Student: The target is 50S ribosomal protein L17: MRHKYGYNKLHKPTDQRIAMLKSLAVAVFRHNRVETTEARAKELRKMVDGIITLVKKGDLSSRRRVISLLLGDKDLVKQLYAGKERFGKRSSGYSRLIQAGQRRGDAAKMVLFELVDAAA

The starting nanobody is: QVQLQESGGGLVQPGGSLRLSCAASGTILGLFEMGWYRQAPGKERELVASIEFDGSTNYAESVEGRFTISRDNVKNTLYLQMNSLKPEDTAMYYCRDNVLGSWGQGTQVTVSS

Computed backbone of the complex, before any changes:
């Protein structure tokens, strides 16, 4: 293919997309709630669920991976491990998406991504 | 909590320039999507400029070509360079963290008519 005609425009490079998702995950764990596009929120849920799974696993290699996924924020990781019982024994269901309308300009569907605590 | 503090507003003559700053604190990363908004007396708050995670920018049609949004992730500061100011640009200017929904207190820009 010599031109972009007929193809979807490429989105952000993979390393920028992953860095964006990691930044959103940090924001979610620090502030409990973020505004983002629905498309990003669906990807964020997978990353957030994966992080929580690693926290519940609790071994050293899992903790090192959590630190990497949360952009080296060791204080946040320490707080997350100290409060890991908030996630209970479930394997999923740690977040909810709340409709937040459309963003002006590109009409992107916006959601609030919010952590929810599981029963203890 | 994230705190946003705007500065750089003031009184300026038509055709003049101002540079607004928004210092962000209370976050580990300055890699959030950010925006400048303005509210003239009796009007709704409107988007002026935004910058996405990857540095992509958007501008209101009324300011395109005159205003430039930028950020310094080392200083955790968002900027709005405003050139060729018009009386219609008179408003309170607000910085917003578009990820967390947080607002600054605003800085007044007045362009004499």
């Amino acid at each position: 293919m010599r031109h972009k005609y007929g193809y979807n425009k490429l989105h952000k490079p993979t390393d920028q997309r992953i860095a964006m998702l990691k930044s959103l995950a940090v924001a979610v764990f620090r502030h409990n709630r973020v505004e983002t596009t629905e498309a990003r929120a669906k990807e964020l849920r997978k990353m957030v669920d994966g992080i929580i799974t690693l926290v519940k696993k609790g071994d050293l290699s899992s903790r090192r991976r959590v630190i990497s996924l949360l952009l080296g924020d060791k204080d946040l990781v320490k707080q997350l491990y100290a409060g890991k019982e908030r996630f209970g024994k479930r394997s999923s269901g740690y977040s909810r998406l709340i409709q937040a309308g459309q963003r002006r300009g590109d009409a992107a569907k916006m959601v609030l991504f919010e952590l929810v605590d599981a029963a203890a | 909590q994230v705190q946003l503090q705007e500065s750089g507003g003031g009184l300026v003559q038509p055709g003049g320039s101002l540079r607004l700053s928004c210092a962000a604190s209370g976050t580990i990363l300055g890699l959030f999507e950010m925006g400048w908004y303005r509210q003239a007396p009796g009007k709704e708050r409107e988007l002026v400029a935004s910058i996405e995670f990857d540095g992509s920018t958007n501008y209101a049609e009324s300011v395109e070509g005159r205003f430039t949004i930028s950020r310094d992730n080392v200083k955790n500061t968002l900027y709005l360079q405003m050139n060729s100011l018009k009386p219609e640009d008179t408003a309170m200017y607000y910085c917003r963290d578009n990820v967390l929904g947080s607002w600054g207190q605003g800085t007044q820009v007045t362009v004499s008519s």

All structures and binding outcomes here are predicted, and none is measured.

In the first trial, is the F53Y variant a stronger binder than the starting design?

Tutor: Yes, it is predicted stronger, and is kept. Numbering each chain sequentially, Phe53 in the binder's CDR2 touches target Ala19 and Met20, whereas Tyr53 meets Gln16, Arg17 and Met20. Its hydroxyl may suit these more polar helix residues. The pose shifts too: binder Leu31 reaches target Ser23, and binder Glu33 moves its salt bridge from target Arg40 to Arg103.

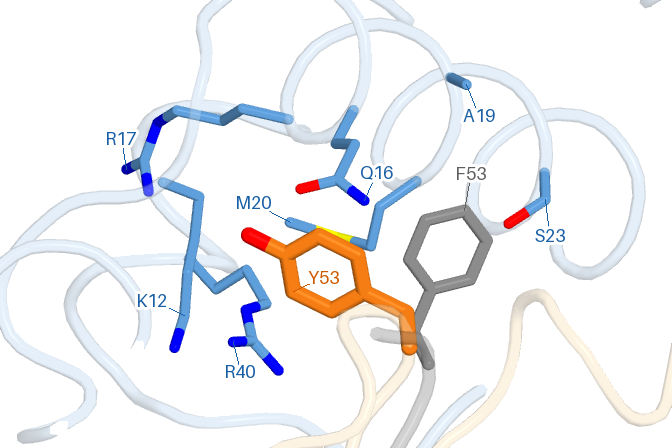
F53Y is shown with the old side chain gray, the new one orange, and target residues including Gln16, Arg17 and Met20 blue. The close-ups each come from a single predicted structure, whose polar contacts are dashed; the text counts only contacts that most of the models share.

Student: For E33L, which way does binding move?

Tutor: Sharply downward, by prediction. Leucine cannot replace the salt bridge between Glu33 in CDR1 and target Arg103, which may be why no reliable pose emerges.

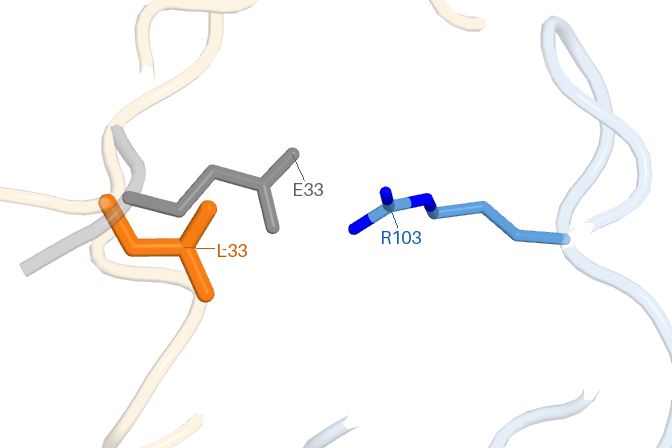
E33L is overlaid on the earlier pose beside target Arg103.

Student: Would the nanobody bind better or worse after V99L?

Tutor: Far worse, as modelled. Val99 in CDR3 nestles against target Leu24 and Val34, with a backbone-to-backbone hydrogen bond to Glu35. The variant has no dependable placement, suggesting that leucine is too large here.

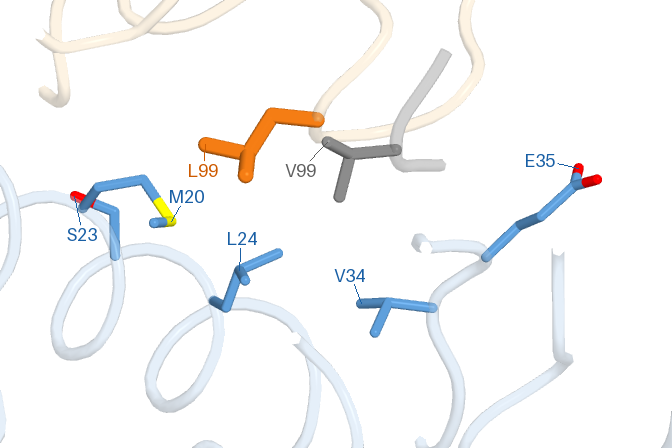
V99L is shown with target Leu24, Val34 and Glu35.

Student: Is F32S stronger than the best design so far?

Tutor: No, it is predicted much weaker. Phe32 in CDR1 rests on target Ser23 and Ala27. Serine may be too short to cover that helix surface, and the pose becomes uncertain.

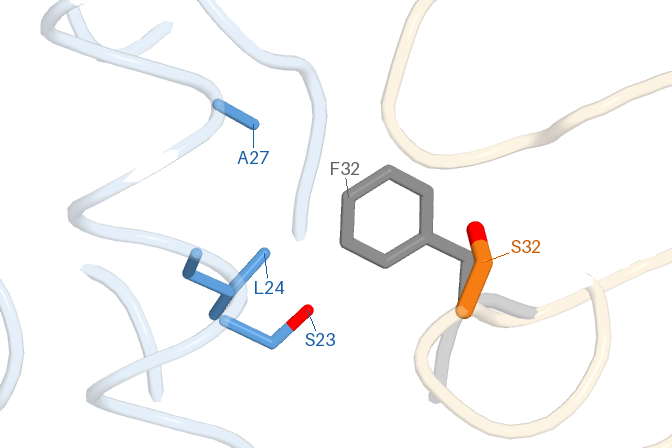
F32S appears with target Ser23, Leu24 and Ala27.

Student: For L100I, what is the direction of any change?

Tutor: No real change is predicted, so leucine stays. Leu100 in CDR3 touches target His31. Isoleucine, similarly sized and hydrophobic, keeps that contact and adds target Ala27 without evident benefit.

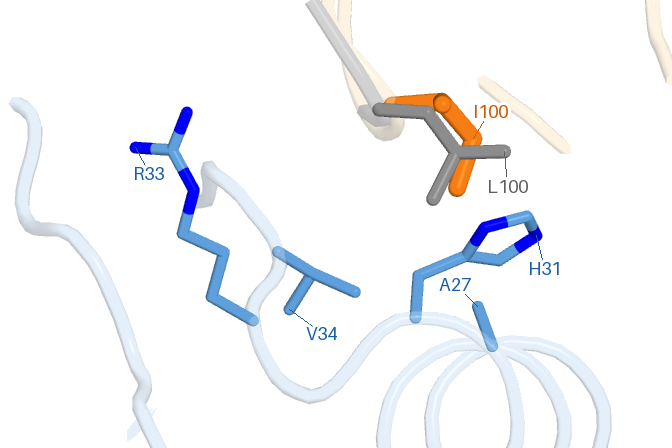
L100I is shown with target Ala27 and His31.

Student: Would binding be better or worse after L100Y?

Tutor: Much worse, in the prediction, with no convincing pose. The spot leucine occupies beside target His31 may not accommodate a bulky, more polar ring.

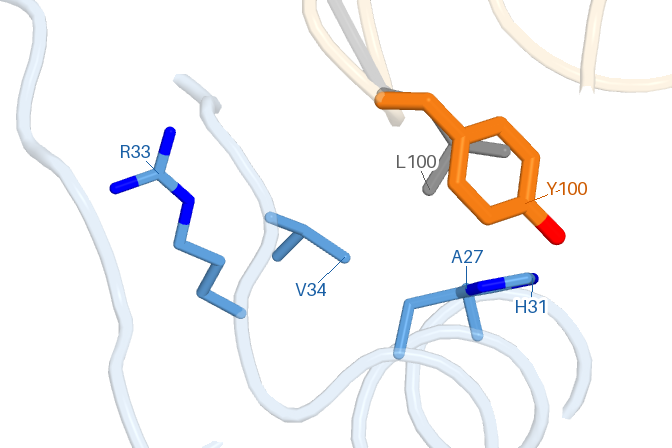
L100Y appears with target Ala27 and His31.

Student: Does N98G make a stronger binder?

Tutor: No, it is computed to be far weaker. Asn98 in CDR3 only grazes target Glu35 and Arg103, so contacts hardly explain why the pose is lost. Glycine might make the loop too flexible.

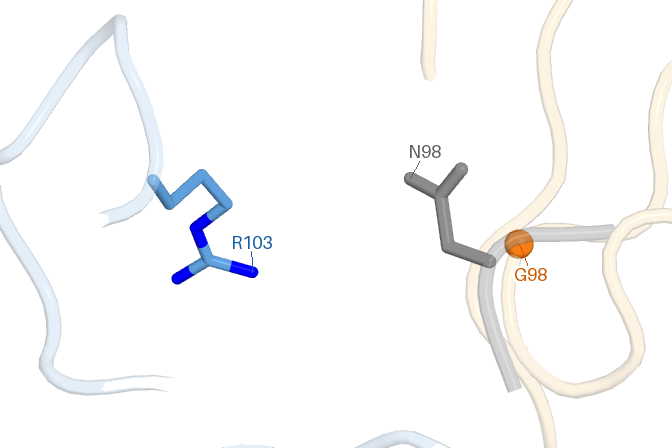
N98G is shown beside target Arg103.

Student: Which way does binding go with L31T+Y53N?

Tutor: Downward: predicted binding deteriorates. In a shifted pose, Thr31 in CDR1 retains leucine's contact with target Ser23, while binder Asn53 keeps target Met20 but loses Gln16 and Arg17. Losing the ring may be the cost, though neither substitution is tested alone.

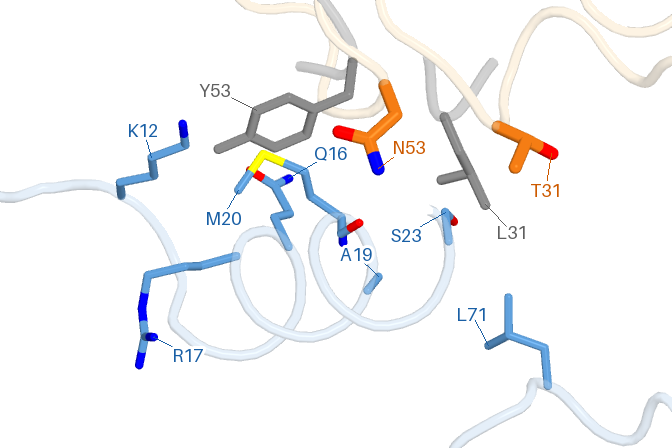
L31T+Y53N appears with target Gln16, Arg17, Met20 and Ser23.

Student: Would Y53E bind better or worse?

Tutor: Far worse, by prediction, and no trustworthy pose remains. A charged glutamate probably cannot reproduce the ring's broad packing across target Gln16, Arg17 and Met20.

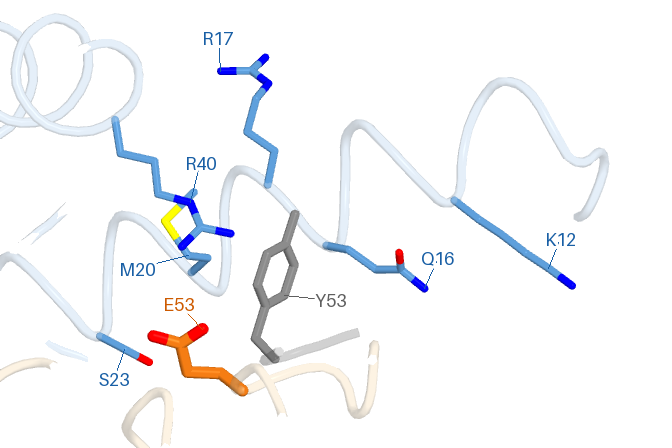
Y53E is shown with target Gln16, Arg17 and Met20.

Student: Is E52Q+S56Y stronger than the best design so far?

Tutor: No, it is modelled as much weaker, with no settled pose. In CDR2, Glu52 forms a salt bridge with target Arg40, while Ser56 has no consistent partner. Neutralizing the acid could be responsible, but so could the added bulk of tyrosine.

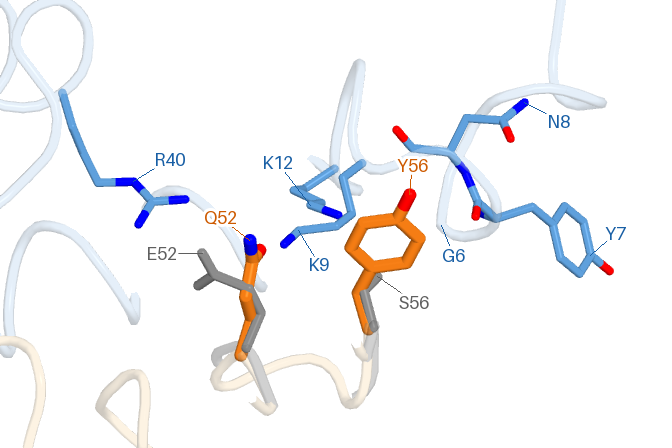
E52Q+S56Y is overlaid on the earlier pose with target Tyr7, Lys12 and Arg40.

Student: For N98Y, in which direction does binding change?

Tutor: Steeply downward, as computed, and the pose is unreliable. Asparagine's faint contacts with target Glu35 and Arg103 again explain little. Since both glycine and tyrosine fare badly, it may help shape CDR3.

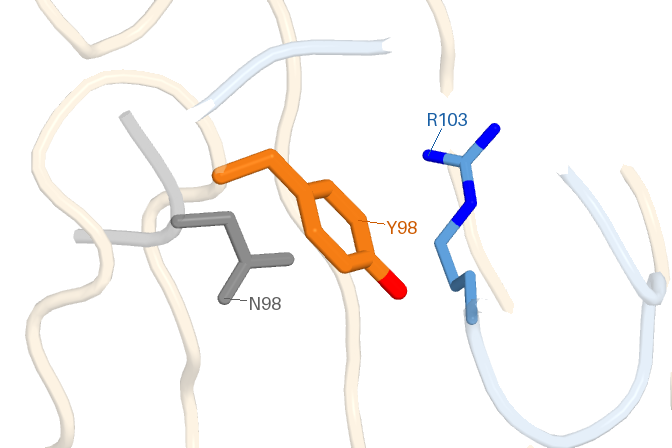
N98Y appears beside target Arg103.

Student: Better or worse after Y53R?

Tutor: Far worse is the prediction, without a credible pose. Arginine removes the ring and would bring positive charge near target Arg17. Glutamate also fares badly here, so lost packing may matter more than the sign of the charge.

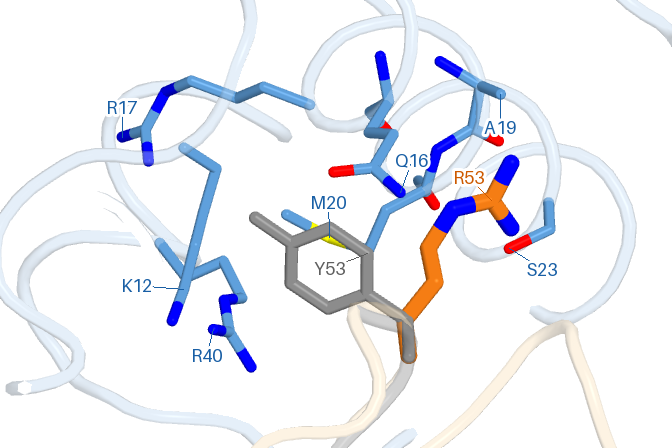
Y53R is overlaid on the earlier pose with target Gln16, Arg17 and Met20.

Student: Is the L100A variant stronger?

Tutor: No, it is expected to be much weaker, and cannot be placed with confidence. Alanine is probably too short to replace leucine against target His31.

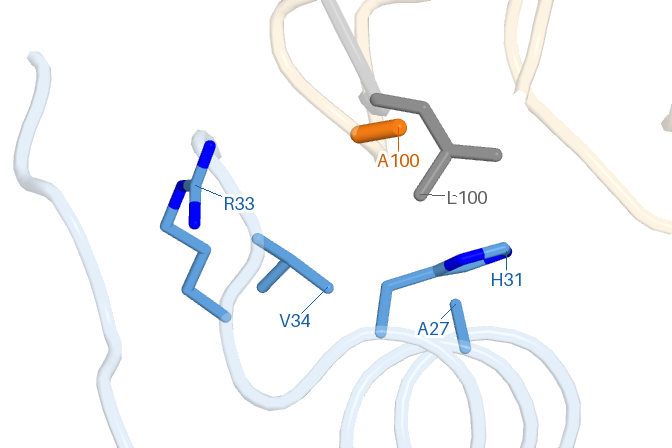
L100A is shown with target Ala27 and His31.

Student: Which way does S56T+L100A move binding?

Tutor: Far downward in the prediction, again with no firm pose. Binder Ser56 has no stable contact to lose, and L100A alone causes a large drop. Threonine evidently does not make up for removing leucine from target His31.

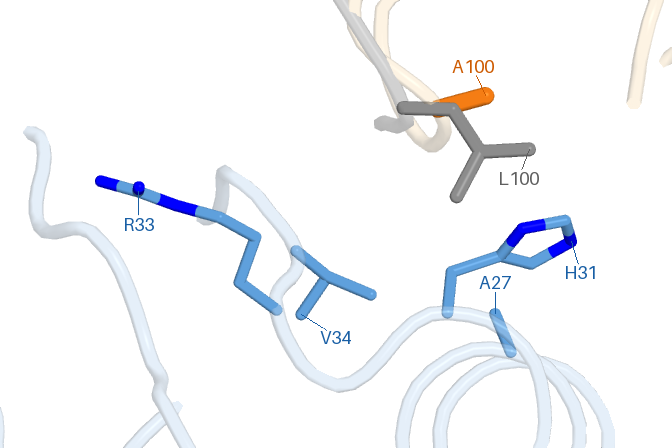
L100A is overlaid on the earlier pose with target Ala27 and His31.

Student: Would the nanobody bind better or worse after R96F?

Tutor: Much worse, as modelled. Arg96 in CDR3 forms a salt bridge with target Glu35. Phenylalanine offers that acid no charge partner, a plausible reason why the pose becomes doubtful.

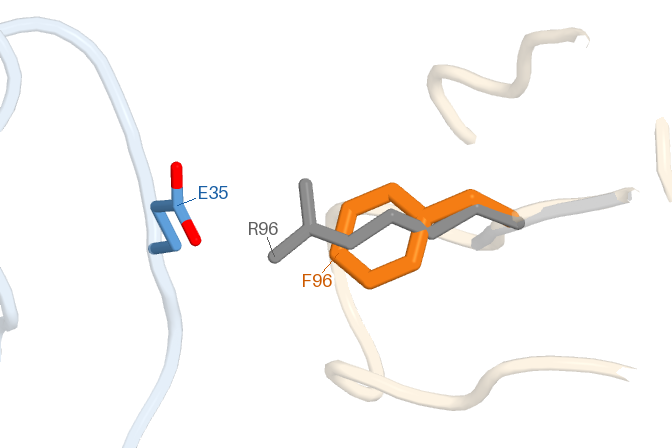
R96F is overlaid on the earlier pose beside target Glu35.

Student: Is V99I a stronger binder?

Tutor: No, it is predicted far weaker, with no secure placement. Isoleucine keeps valine's branching near the backbone but, like leucine, adds a carbon. That suggests very little spare room against target Leu24 and Val34.

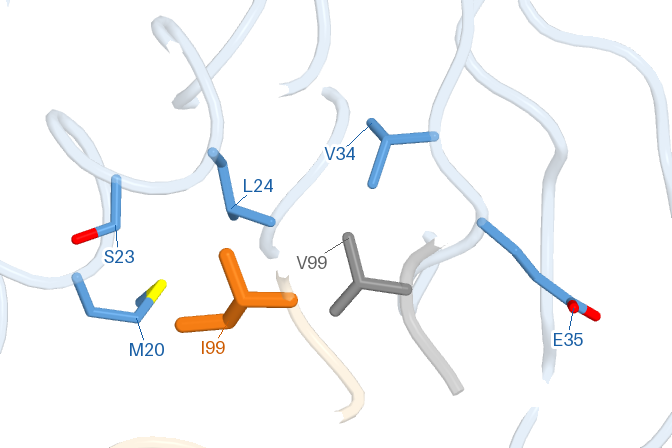
V99I appears with target Leu24, Val34 and Glu35.

Student: For G101R, what is the direction of any change?

Tutor: Strongly upward: predicted binding improves, making this the best design so far. Gly101 in CDR3 has no lasting contact. With a shift in pose, arginine lies against target Glu35 and Leu112 and forms a salt bridge with Glu35. These gains on the target's strands apparently outweigh the like charge of its nearby Arg33.

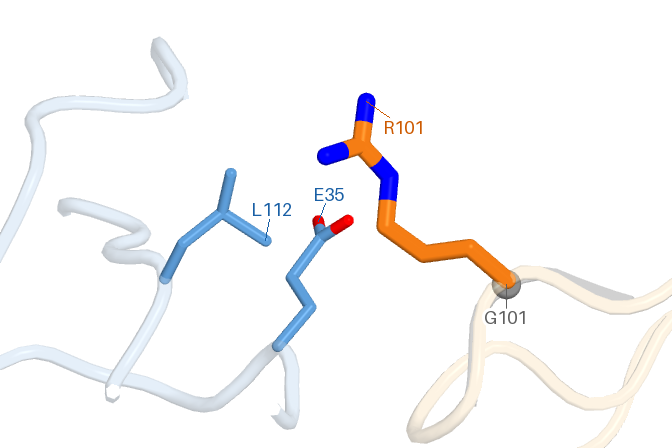
G101R is shown with target Glu35 and Leu112.

Student: Better or worse after F32Q+E52D?

Tutor: Better, by prediction, and both substitutions are carried forward. Binder Phe32 leans on target Ser23 and Ala27, whereas Gln32 only brushes Ser23 and Leu24. Binder Glu52 by now has salt bridges with target Arg40 and Arg103, and the shorter Asp52 keeps both. These contacts do not explain the gain, and neither substitution can be credited alone.

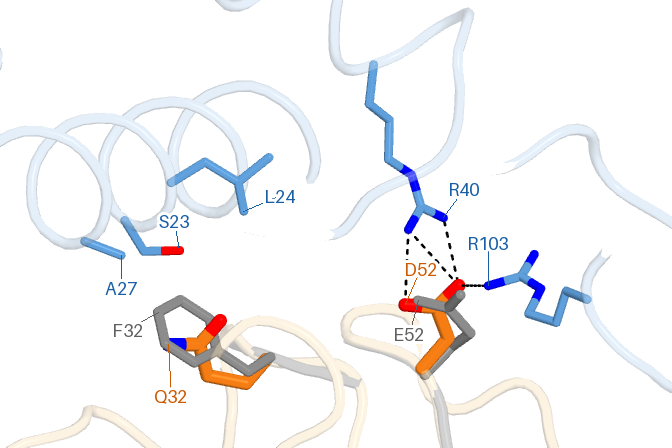
F32Q+E52D appears with target Ser23, Leu24, Arg40 and Arg103.

Student: Is G30S+N58K stronger than the best design so far?

Tutor: No, it is computed to be much weaker. Position 30 in CDR1 makes no regular contact either way. Asn58 in CDR2 hydrogen-bonds to the backbone of target Arg104, while lysine instead touches target Asp106. Binder Asp52 also loses its bridge to target Arg103, and binder Glu33 comes near the like-charged Asp106. This disturbed polar network may explain the drop, though the substitutions' effects cannot be separated.

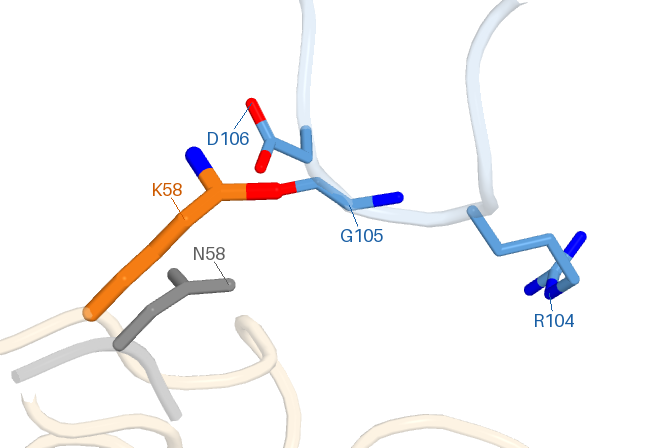
N58K is shown with target Arg104, Gly105 and Asp106.

Student: Which design is best overall?

Tutor: The one carrying F32Q+E52D+F53Y+G101R, predicted to bind far better than the start, with a confidently modelled interface: QVQLQESGGGLVQPGGSLRLSCAASGTILGLQEMGWYRQAPGKERELVASIDYDGSTNYAESVEGRFTISRDNVKNTLYLQMNSLKPEDTAMYYCRDNVLRSWGQGTQVTVSS

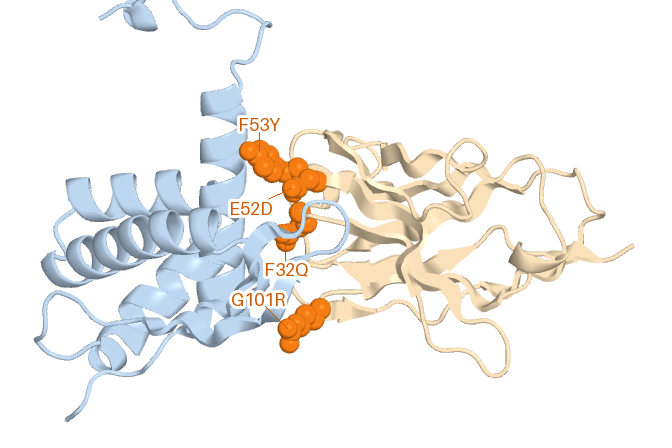
The final complex shows the target pale blue, the binder pale orange, and side chains that differ from the start as orange spheres.

Student: What does this target want from a binder?

Tutor: The predictions favor matched charges: acids at binder positions 33 and 52 facing target Arg103, with 52 also reaching Arg40, and arginine at binder position 101 against target Glu35 and Leu112. They also favor keeping binder Arg96 and Asn98.

For packing, they favor tyrosine at binder position 53 across the helix bearing target Met20, valine at 99 against target Leu24 and Val34, and leucine or isoleucine at 100 beside target His31. Binder Leu31 meets target Ala19 and Ser23, while binder Asn58 and framework Leu47 engage target Arg104.

They argue against removing those paired charges, enlarging binder Val99, placing a charge at 53, or using a tiny or aromatic side chain at 100. Binder position 32 need not be aromatic, since glutamine is accepted alongside Asp52, but serine there is disfavored.